Tuning a minibinder against an Aureispira DUF177 protein

The target is a DUF177 domain-containing protein from Aureispira. Its site combines a largely hydrophobic helix with neighbouring strands and loops, dotted with acidic residues.

Target sequence: MKALKTFTINFASLADGEHLFDYQINNKFFKNFEAALVQKGNIEVKLSLVKFLDSLELNFIFQGTVVTACNICTEDFDFPVEGADQILIKLVSEIPKQEDEFDIVYMKEGISSINIAEMLYEMLMLSIPIRTVHPTNEEGKYICNPEMLKYLEINEDIEASDQEANDGDNINPIWDELKKLK

Starting 64-residue binder: SHIVFRRRMLKIIREQGPELSDAELRERVMAPASKLLQFPGGPEVYQEIMEMLEAFQARKAAAQ

Co-folded model of the target and the binder:
Amino acid sequence: MKALKTFTINFASLADGEHLFDYQINNKFFKNFEAALVQKGNIEVKLSLVKFLDSLELNFIFQGTVVTACNICTEDFDFPVEGADQILIKLVSEIPKQEDEFDIVYMKEGISSINIAEMLYEMLMLSIPIRTVHPTNEEGKYICNPEMLKYLEINEDIEASDQEANDGDNINPIWDELKKLK
Amino acid sequence: SHIVFRRRMLKIIREQGPELSDAELRERVMAPASKLLQFPGGPEVYQEIMEMLEAFQARKAAAQ
Repeated sequence: MKALKTFTINFASLADGEHLFDYQINNKFFKNFEAALVQKGNIEVKLSLVKFLDSLELNFIFQGTVVTACNICTEDFDFPVEGADQILIKLVSEIPKQEDEFDIVYMKEGISSINIAEMLYEMLMLSIPIRTVHPTNEEGKYICNPEMLKYLEINEDIEASDQEANDGDNINPIWDELKKLK
Repeated sequence: SHIVFRRRMLKIIREQGPELSDAELRERVMAPASKLLQFPGGPEVYQEIMEMLEAFQARKAAAQ
């Protein structure tokens, strides 16, 4: 998969110490994952890789948006995602059968590269809540697409005032209420 | 396979499990892990996470 090759890090050629990488996750990235809940997005990723003799420390920071459906109005919208994560990799001659430290990933020594695409995808999926909804306004009401406004406007009197009612005299009682609130 | 999902759920169990009720811990772990069900190889990891959660809760109950 060609898009995933850009997420390969050949760490064997790196000196010990910190190395910085930038990645962009876009729609082409998501095409490489089967049955993804999220098919579109635009996310910036910053990675600090700290190489030491037998270990790699991967520090991820990401921020951007994914396209997901609002659980209230069903329309797609850009949902903000951000997060940070750390993955500690130890390169070992024999992968231990019983792991004492759950935060450590063991890999066979002798490998020269890692591909971080699946890790990033999983981090993104974990940063999205089970329910995604449009944000609420200051009154605590969800800012969804205008389908709810259309539903209210389908009330009989509202359709009669479709013409920007700037000068509607007697056909839009809502205007009279709004004027009182001034 | 699914290294981040597995690691993250195990970390929640280990770090938050002692202080959360069984129901709260189950929701905190299995709701996010359910996203695995859509991926190849994901159902197996989901089952593994469920078994680890159940083992933790059994040990916690036995220690009471």

All structures and binding outcomes here are computed, not measured. Each trial makes substitutions in the incumbent, the best binder so far.

Q: Does S1H+I3Y+R7N represent an improvement in predicted binding?

A: No, a regression. In the binder's first helix, Asn7 trades arginine's salt bridge to target Asp85 for contacts with target Phe102, plausibly a poor exchange. Binder Tyr3 keeps isoleucine's contacts, and position 1 stays peripheral.

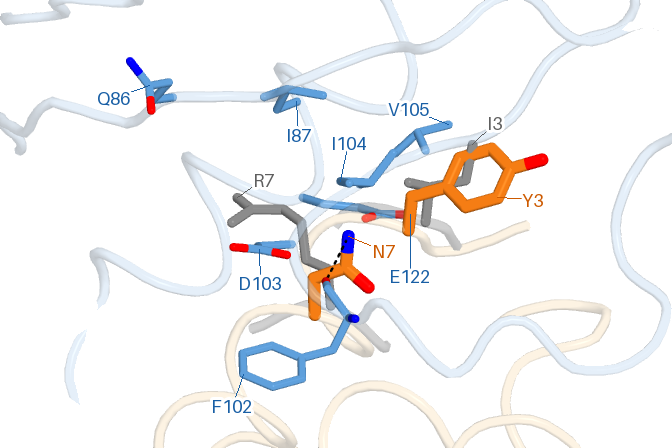
R7N and I3Y near target Phe102 and Val105, with old side chains gray, new ones orange and target residues blue. These views use one predicted model apiece and draw its polar contacts as dashes; a bond that most other predictions lack is treated as absent in the text.

Q: If the binder carried I3V+F5W+P40I, would its modelled binding get stronger?

A: No, it would weaken greatly. No reliable complex emerges. Binder Phe5 normally rests against target Met125 and Leu126, where tryptophan may be too bulky, though its effect is not isolated.

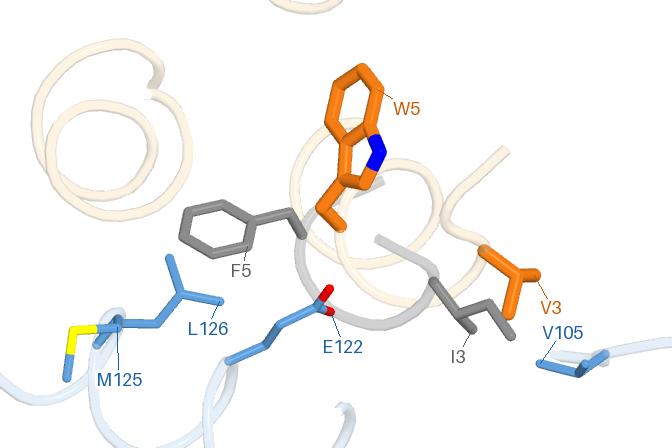
F5W and I3V overlaid on the incumbent's pose, near target Val105, Met125 and Leu126.

Q: How does I3V+Q38E+F39Y affect the computed favourability of binding?

A: It goes down. Binder Val3 loses the backbone hydrogen bond to target Glu122, and charged Glu38 only grazes hydrophobic target Leu37. Broader packing by binder Tyr39 apparently cannot compensate.

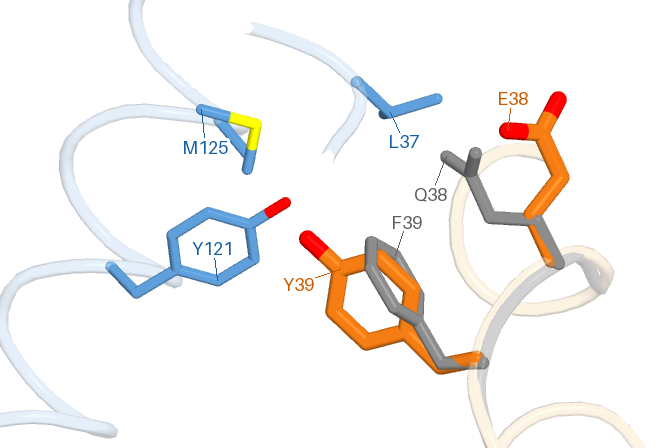
F39Y and Q38E near target Leu37 and Tyr121, with the old binder overlaid on the new pose.

Q: What happens to predicted binding with I3T+L10R+R14S?

A: It gets weaker. Binder Arg10 still touches target Phe102, but short Ser14 does not. Binder positions 3 and 5 also lose backbone hydrogen bonds to target Glu122.

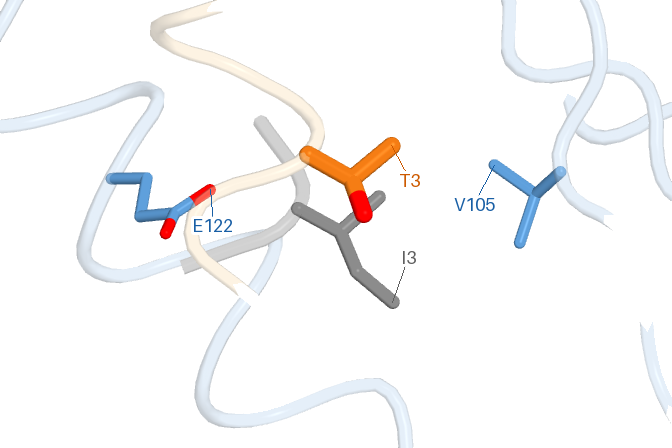
I3T beside target Val105 and Glu122.

Q: F5L+K11R+Q38I: keep or toss?

A: Toss; predicted binding worsens sharply. The binder cannot be placed with confidence. Removing its Phe5 ring from the target helix is one possible cause.

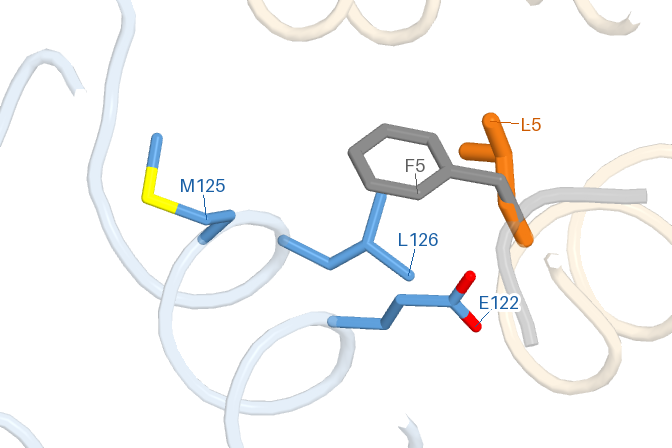
F5L beside target Glu122, Met125 and Leu126.

Q: Is the H2E+R8Q+A31V variant predicted to bind less well than the incumbent?

A: Yes, far weaker binding is predicted. No dependable pose is found, but charge may matter: binder Glu2 puts an acid where histidine bonds to target Glu122, and Gln8 cannot keep the salt bridge to target Asp85.

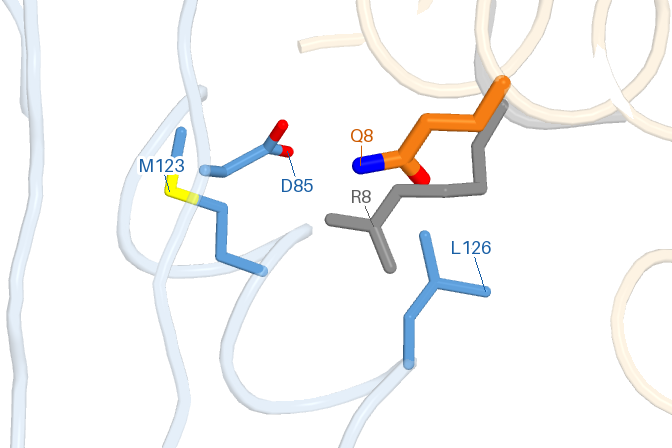
R8Q overlaid on the incumbent's pose, near target Asp85 and Leu126.

Q: Is H2Y+F5V an improvement in modelled binding?

A: No, a regression. Binder Tyr2 loses histidine's side-chain hydrogen bond to target Glu122, and the smaller Val5 no longer reaches target Met125. Binder Phe39 shifts from target Tyr121 to Leu37 and Met125.

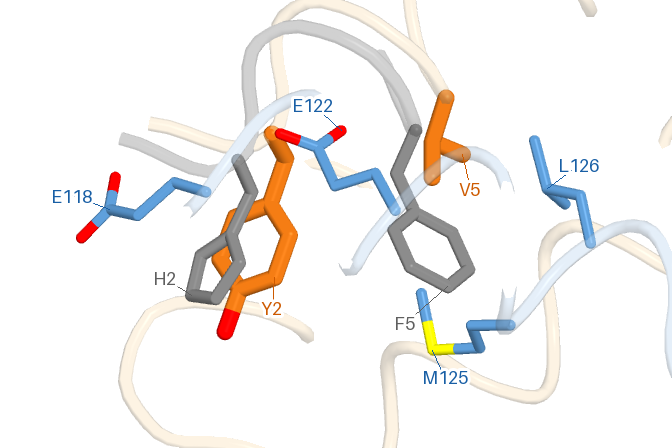
F5V and H2Y near target Glu122, Met125 and Leu126.

Q: With I3F+R8H+K11R, would predicted binding get stronger?

A: Yes, and this becomes the incumbent. Binder Phe3 extends its packing beyond target Val105 to Ile87, Asp103 and Ile104. Binder Arg11 lies against target Phe102 and, like Arg14, pairs with target Asp103. Together these gains seem to outweigh losing position 8's salt bridge to target Asp85 and some hydrogen bonding to target Glu122.

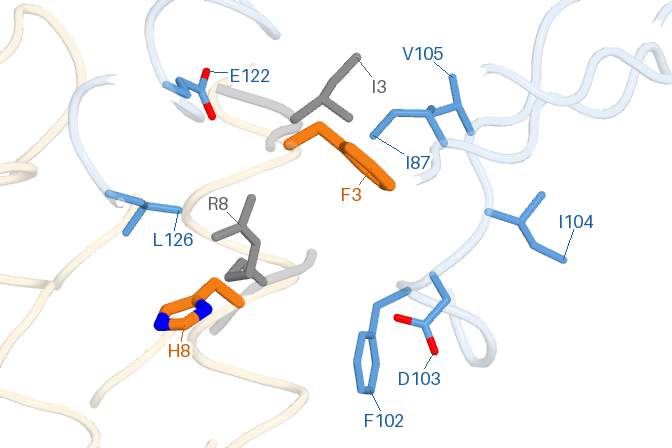
I3F and R8H near target Ile87, Val105 and Leu126.

Q: How is the computed favourability of binding affected by R6M+F39I?

A: It drops steeply. Neutral Met6 forfeits the binder's salt bridge to target Glu99, while branched Ile39, in a binder loop, loses touch with target Tyr121. Either loss could be responsible.

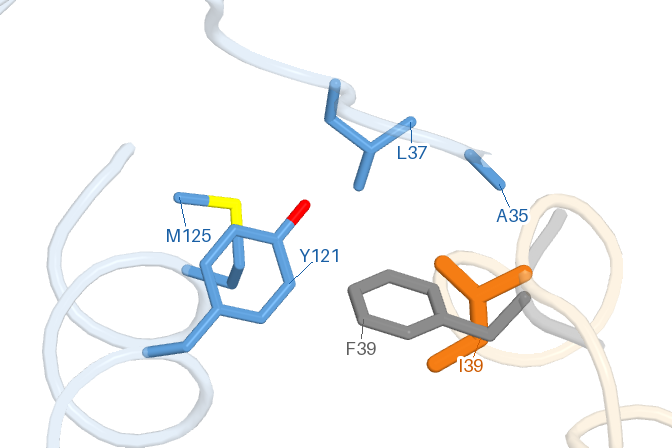
F39I near target Leu37 and Tyr121.

Q: What happens if we go with V4A+R7N+R11L?

A: Predicted binding gets much weaker. No convincing complex forms. The binder gives up arginines that pair with target Asp85 and Asp103, and its Ala4 probably underfills the space against target Met119 and Met123.

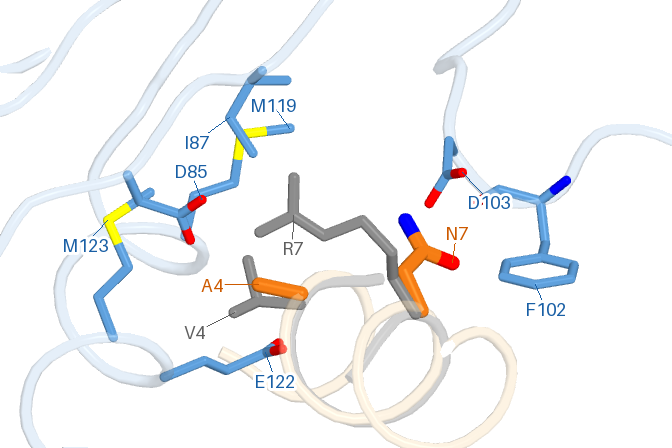
R7N and V4A overlaid on the incumbent's pose, near target Asp85, Met119 and Met123.

Q: H2F+F3I+F39M: keep or toss?

A: Keep; modelled binding improves, giving a new incumbent. Binder Phe2 leans on target Glu122, flexible Met39 reaches target Leu37 as well as Tyr121, and Lys35 gains target Ile130. Binder Ile3 packs less widely but regains its backbone bond to Glu122. No single substitution can claim the credit.

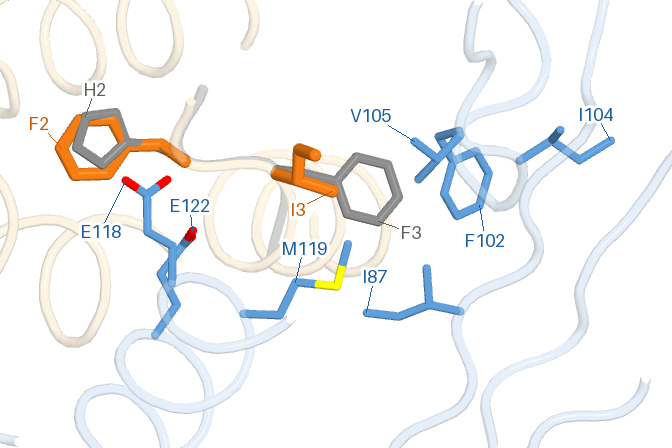
F3I and H2F near target Val105 and Glu122.

Q: Would F2H+I3F+P32Q be expected to bind less well than the incumbent?

A: Yes, weaker binding is expected. Binder Phe3 packs broadly, and Gln32, in the second helix, hydrogen-bonds to the target backbone. However, binder His2 only brushes target Glu122, Lys35 stops packing against target Met125 and Ile130, and Met39 leaves target Leu37.

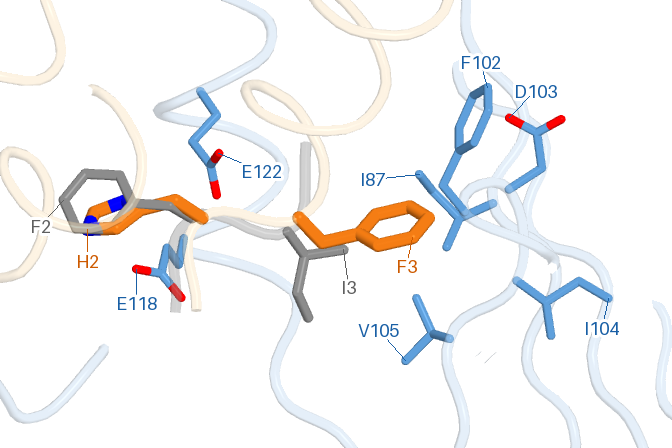
I3F and F2H near target Ile87, Val105 and Glu122.

Q: Does I3F+A31G improve predicted binding?

A: Yes, and it becomes the incumbent. Binder Phe3 again spreads across target Ile87 and Asp103 through Val105, this time with the contacts elsewhere intact. Binder Gly31, like alanine, merely skims target Ile130, so the ring is the likelier contributor, though this is unproven.

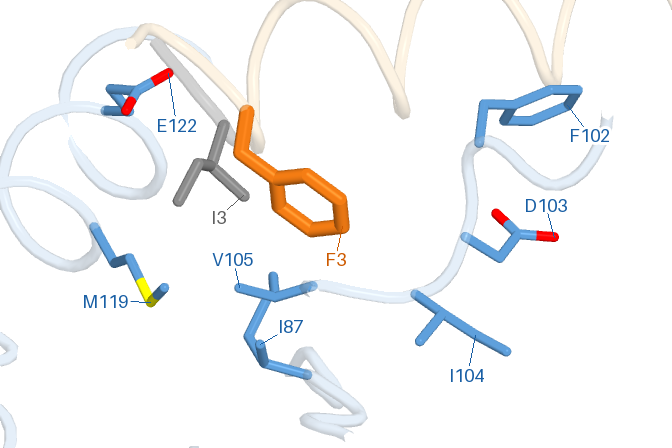
I3F near target Ile87, Ile104 and Val105.

Q: If the binder carried F2H+P32Q, would modelled binding strengthen?

A: No, it would weaken. Binder Gln32 engages target Leu126 and Ile128, but His2 scarcely meets target Glu122. Binder Lys35, Met39 and Pro40 also lose packing against target Ile130, Leu37 and Glu34, respectively.

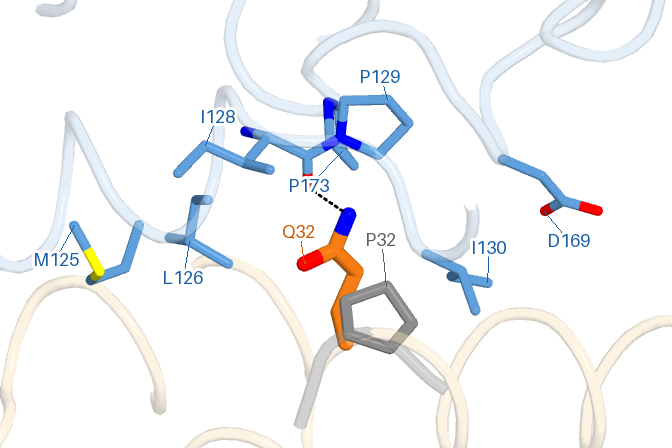
P32Q near target Leu126 and Ile128, with the old binder overlaid on the new pose.

Q: How does R7M+P32Q affect the computed favourability of binding?

A: It goes down. Binder Met7 touches target Ile87 but cannot reproduce arginine's salt bridge to Asp85 or hydrogen bond to the Gln86 backbone. Binder His8 picks up target Asp85, while Lys35 loses target Ile130.

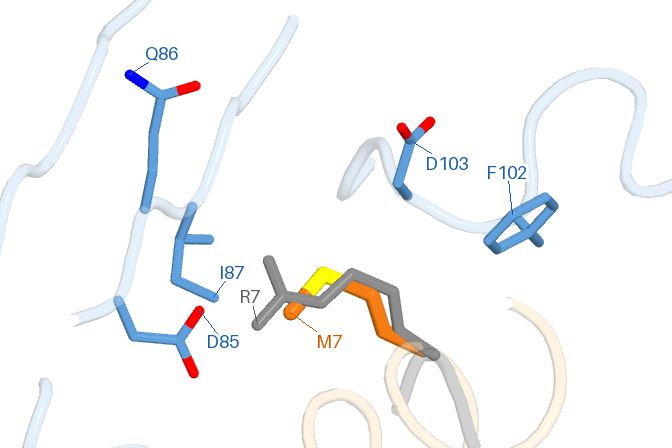
R7M near target Asp85, Gln86 and Ile87.

Q: What happens to predicted binding with R7M+P32Q+P43R?

A: It gets weaker. Binder position 7 again loses its polar contacts, and Lys35 its hold on target Ile130. Arg43, in the binder's third helix, makes no lasting contact to compensate.

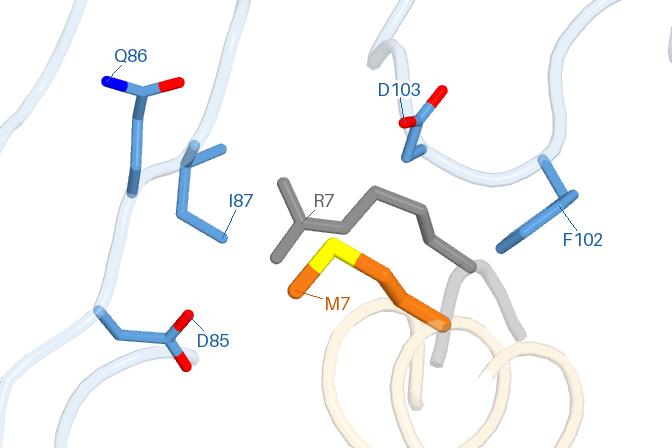
R7M near target Asp85, Phe102 and Asp103.

Q: P32Q+V45A: keep or toss?

A: Toss; predicted binding worsens. Binder Gln32 meets target Leu126, but Lys35 loses target Ile130, as in every Gln32 variant. Proline may help position the second helix, although Ala45, which makes no steady target contact, could also affect the binder's fold.

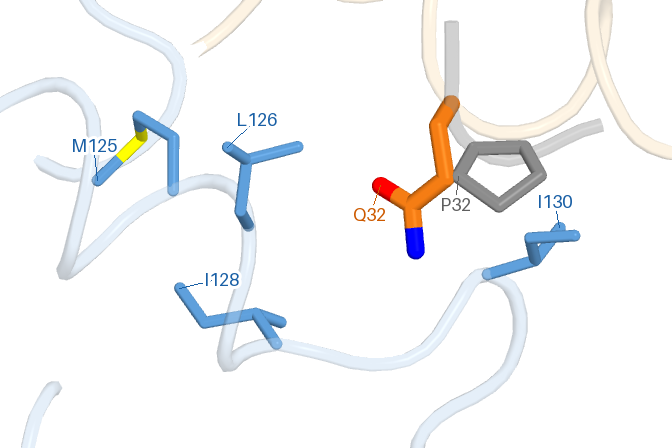
P32Q near target Leu126, Ile128 and Ile130.

The best design comes from the I3F+A31G trial. It carries H2F+I3F+R8H+K11R+A31G+F39M relative to the start and is predicted to bind far better, with a confidently modelled interface.

Final sequence: SFFVFRRHMLRIIREQGPELSDAELRERVMGPASKLLQMPGGPEVYQEIMEMLEAFQARKAAAQ

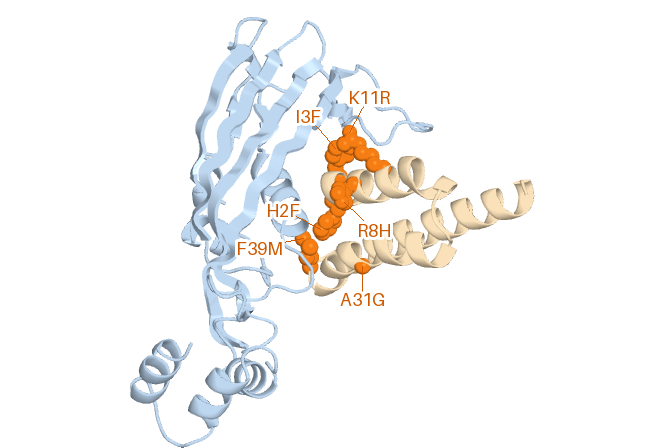
The final complex, with the target pale blue, the binder pale orange and side chains that differ from the start as orange spheres.

The predictions favour a binder anchored by its first helix: Phe3 across target Ile87 and Val105, Val4 against target Met119 and Met123, and Phe5 against target Met125 and Leu126. Target Glu122 takes backbone hydrogen bonds from this helix and packing from binder Phe2. Binder Arg7 and Arg11 complement target Asp85 and Asp103, while long side chains at 10 and 14 cover target Phe102. Further along, the predictions favour binder Lys35 against target Ile130 and Met39 spanning target Leu37 and Tyr121.

Since substitutions come in groups, the cautions are inferences: avoid replacing binder Phe5, neutralising Arg7, or putting isoleucine at 39 or glutamine at 32. New hydrogen bonds do not appear to pay when established packing is lost with them.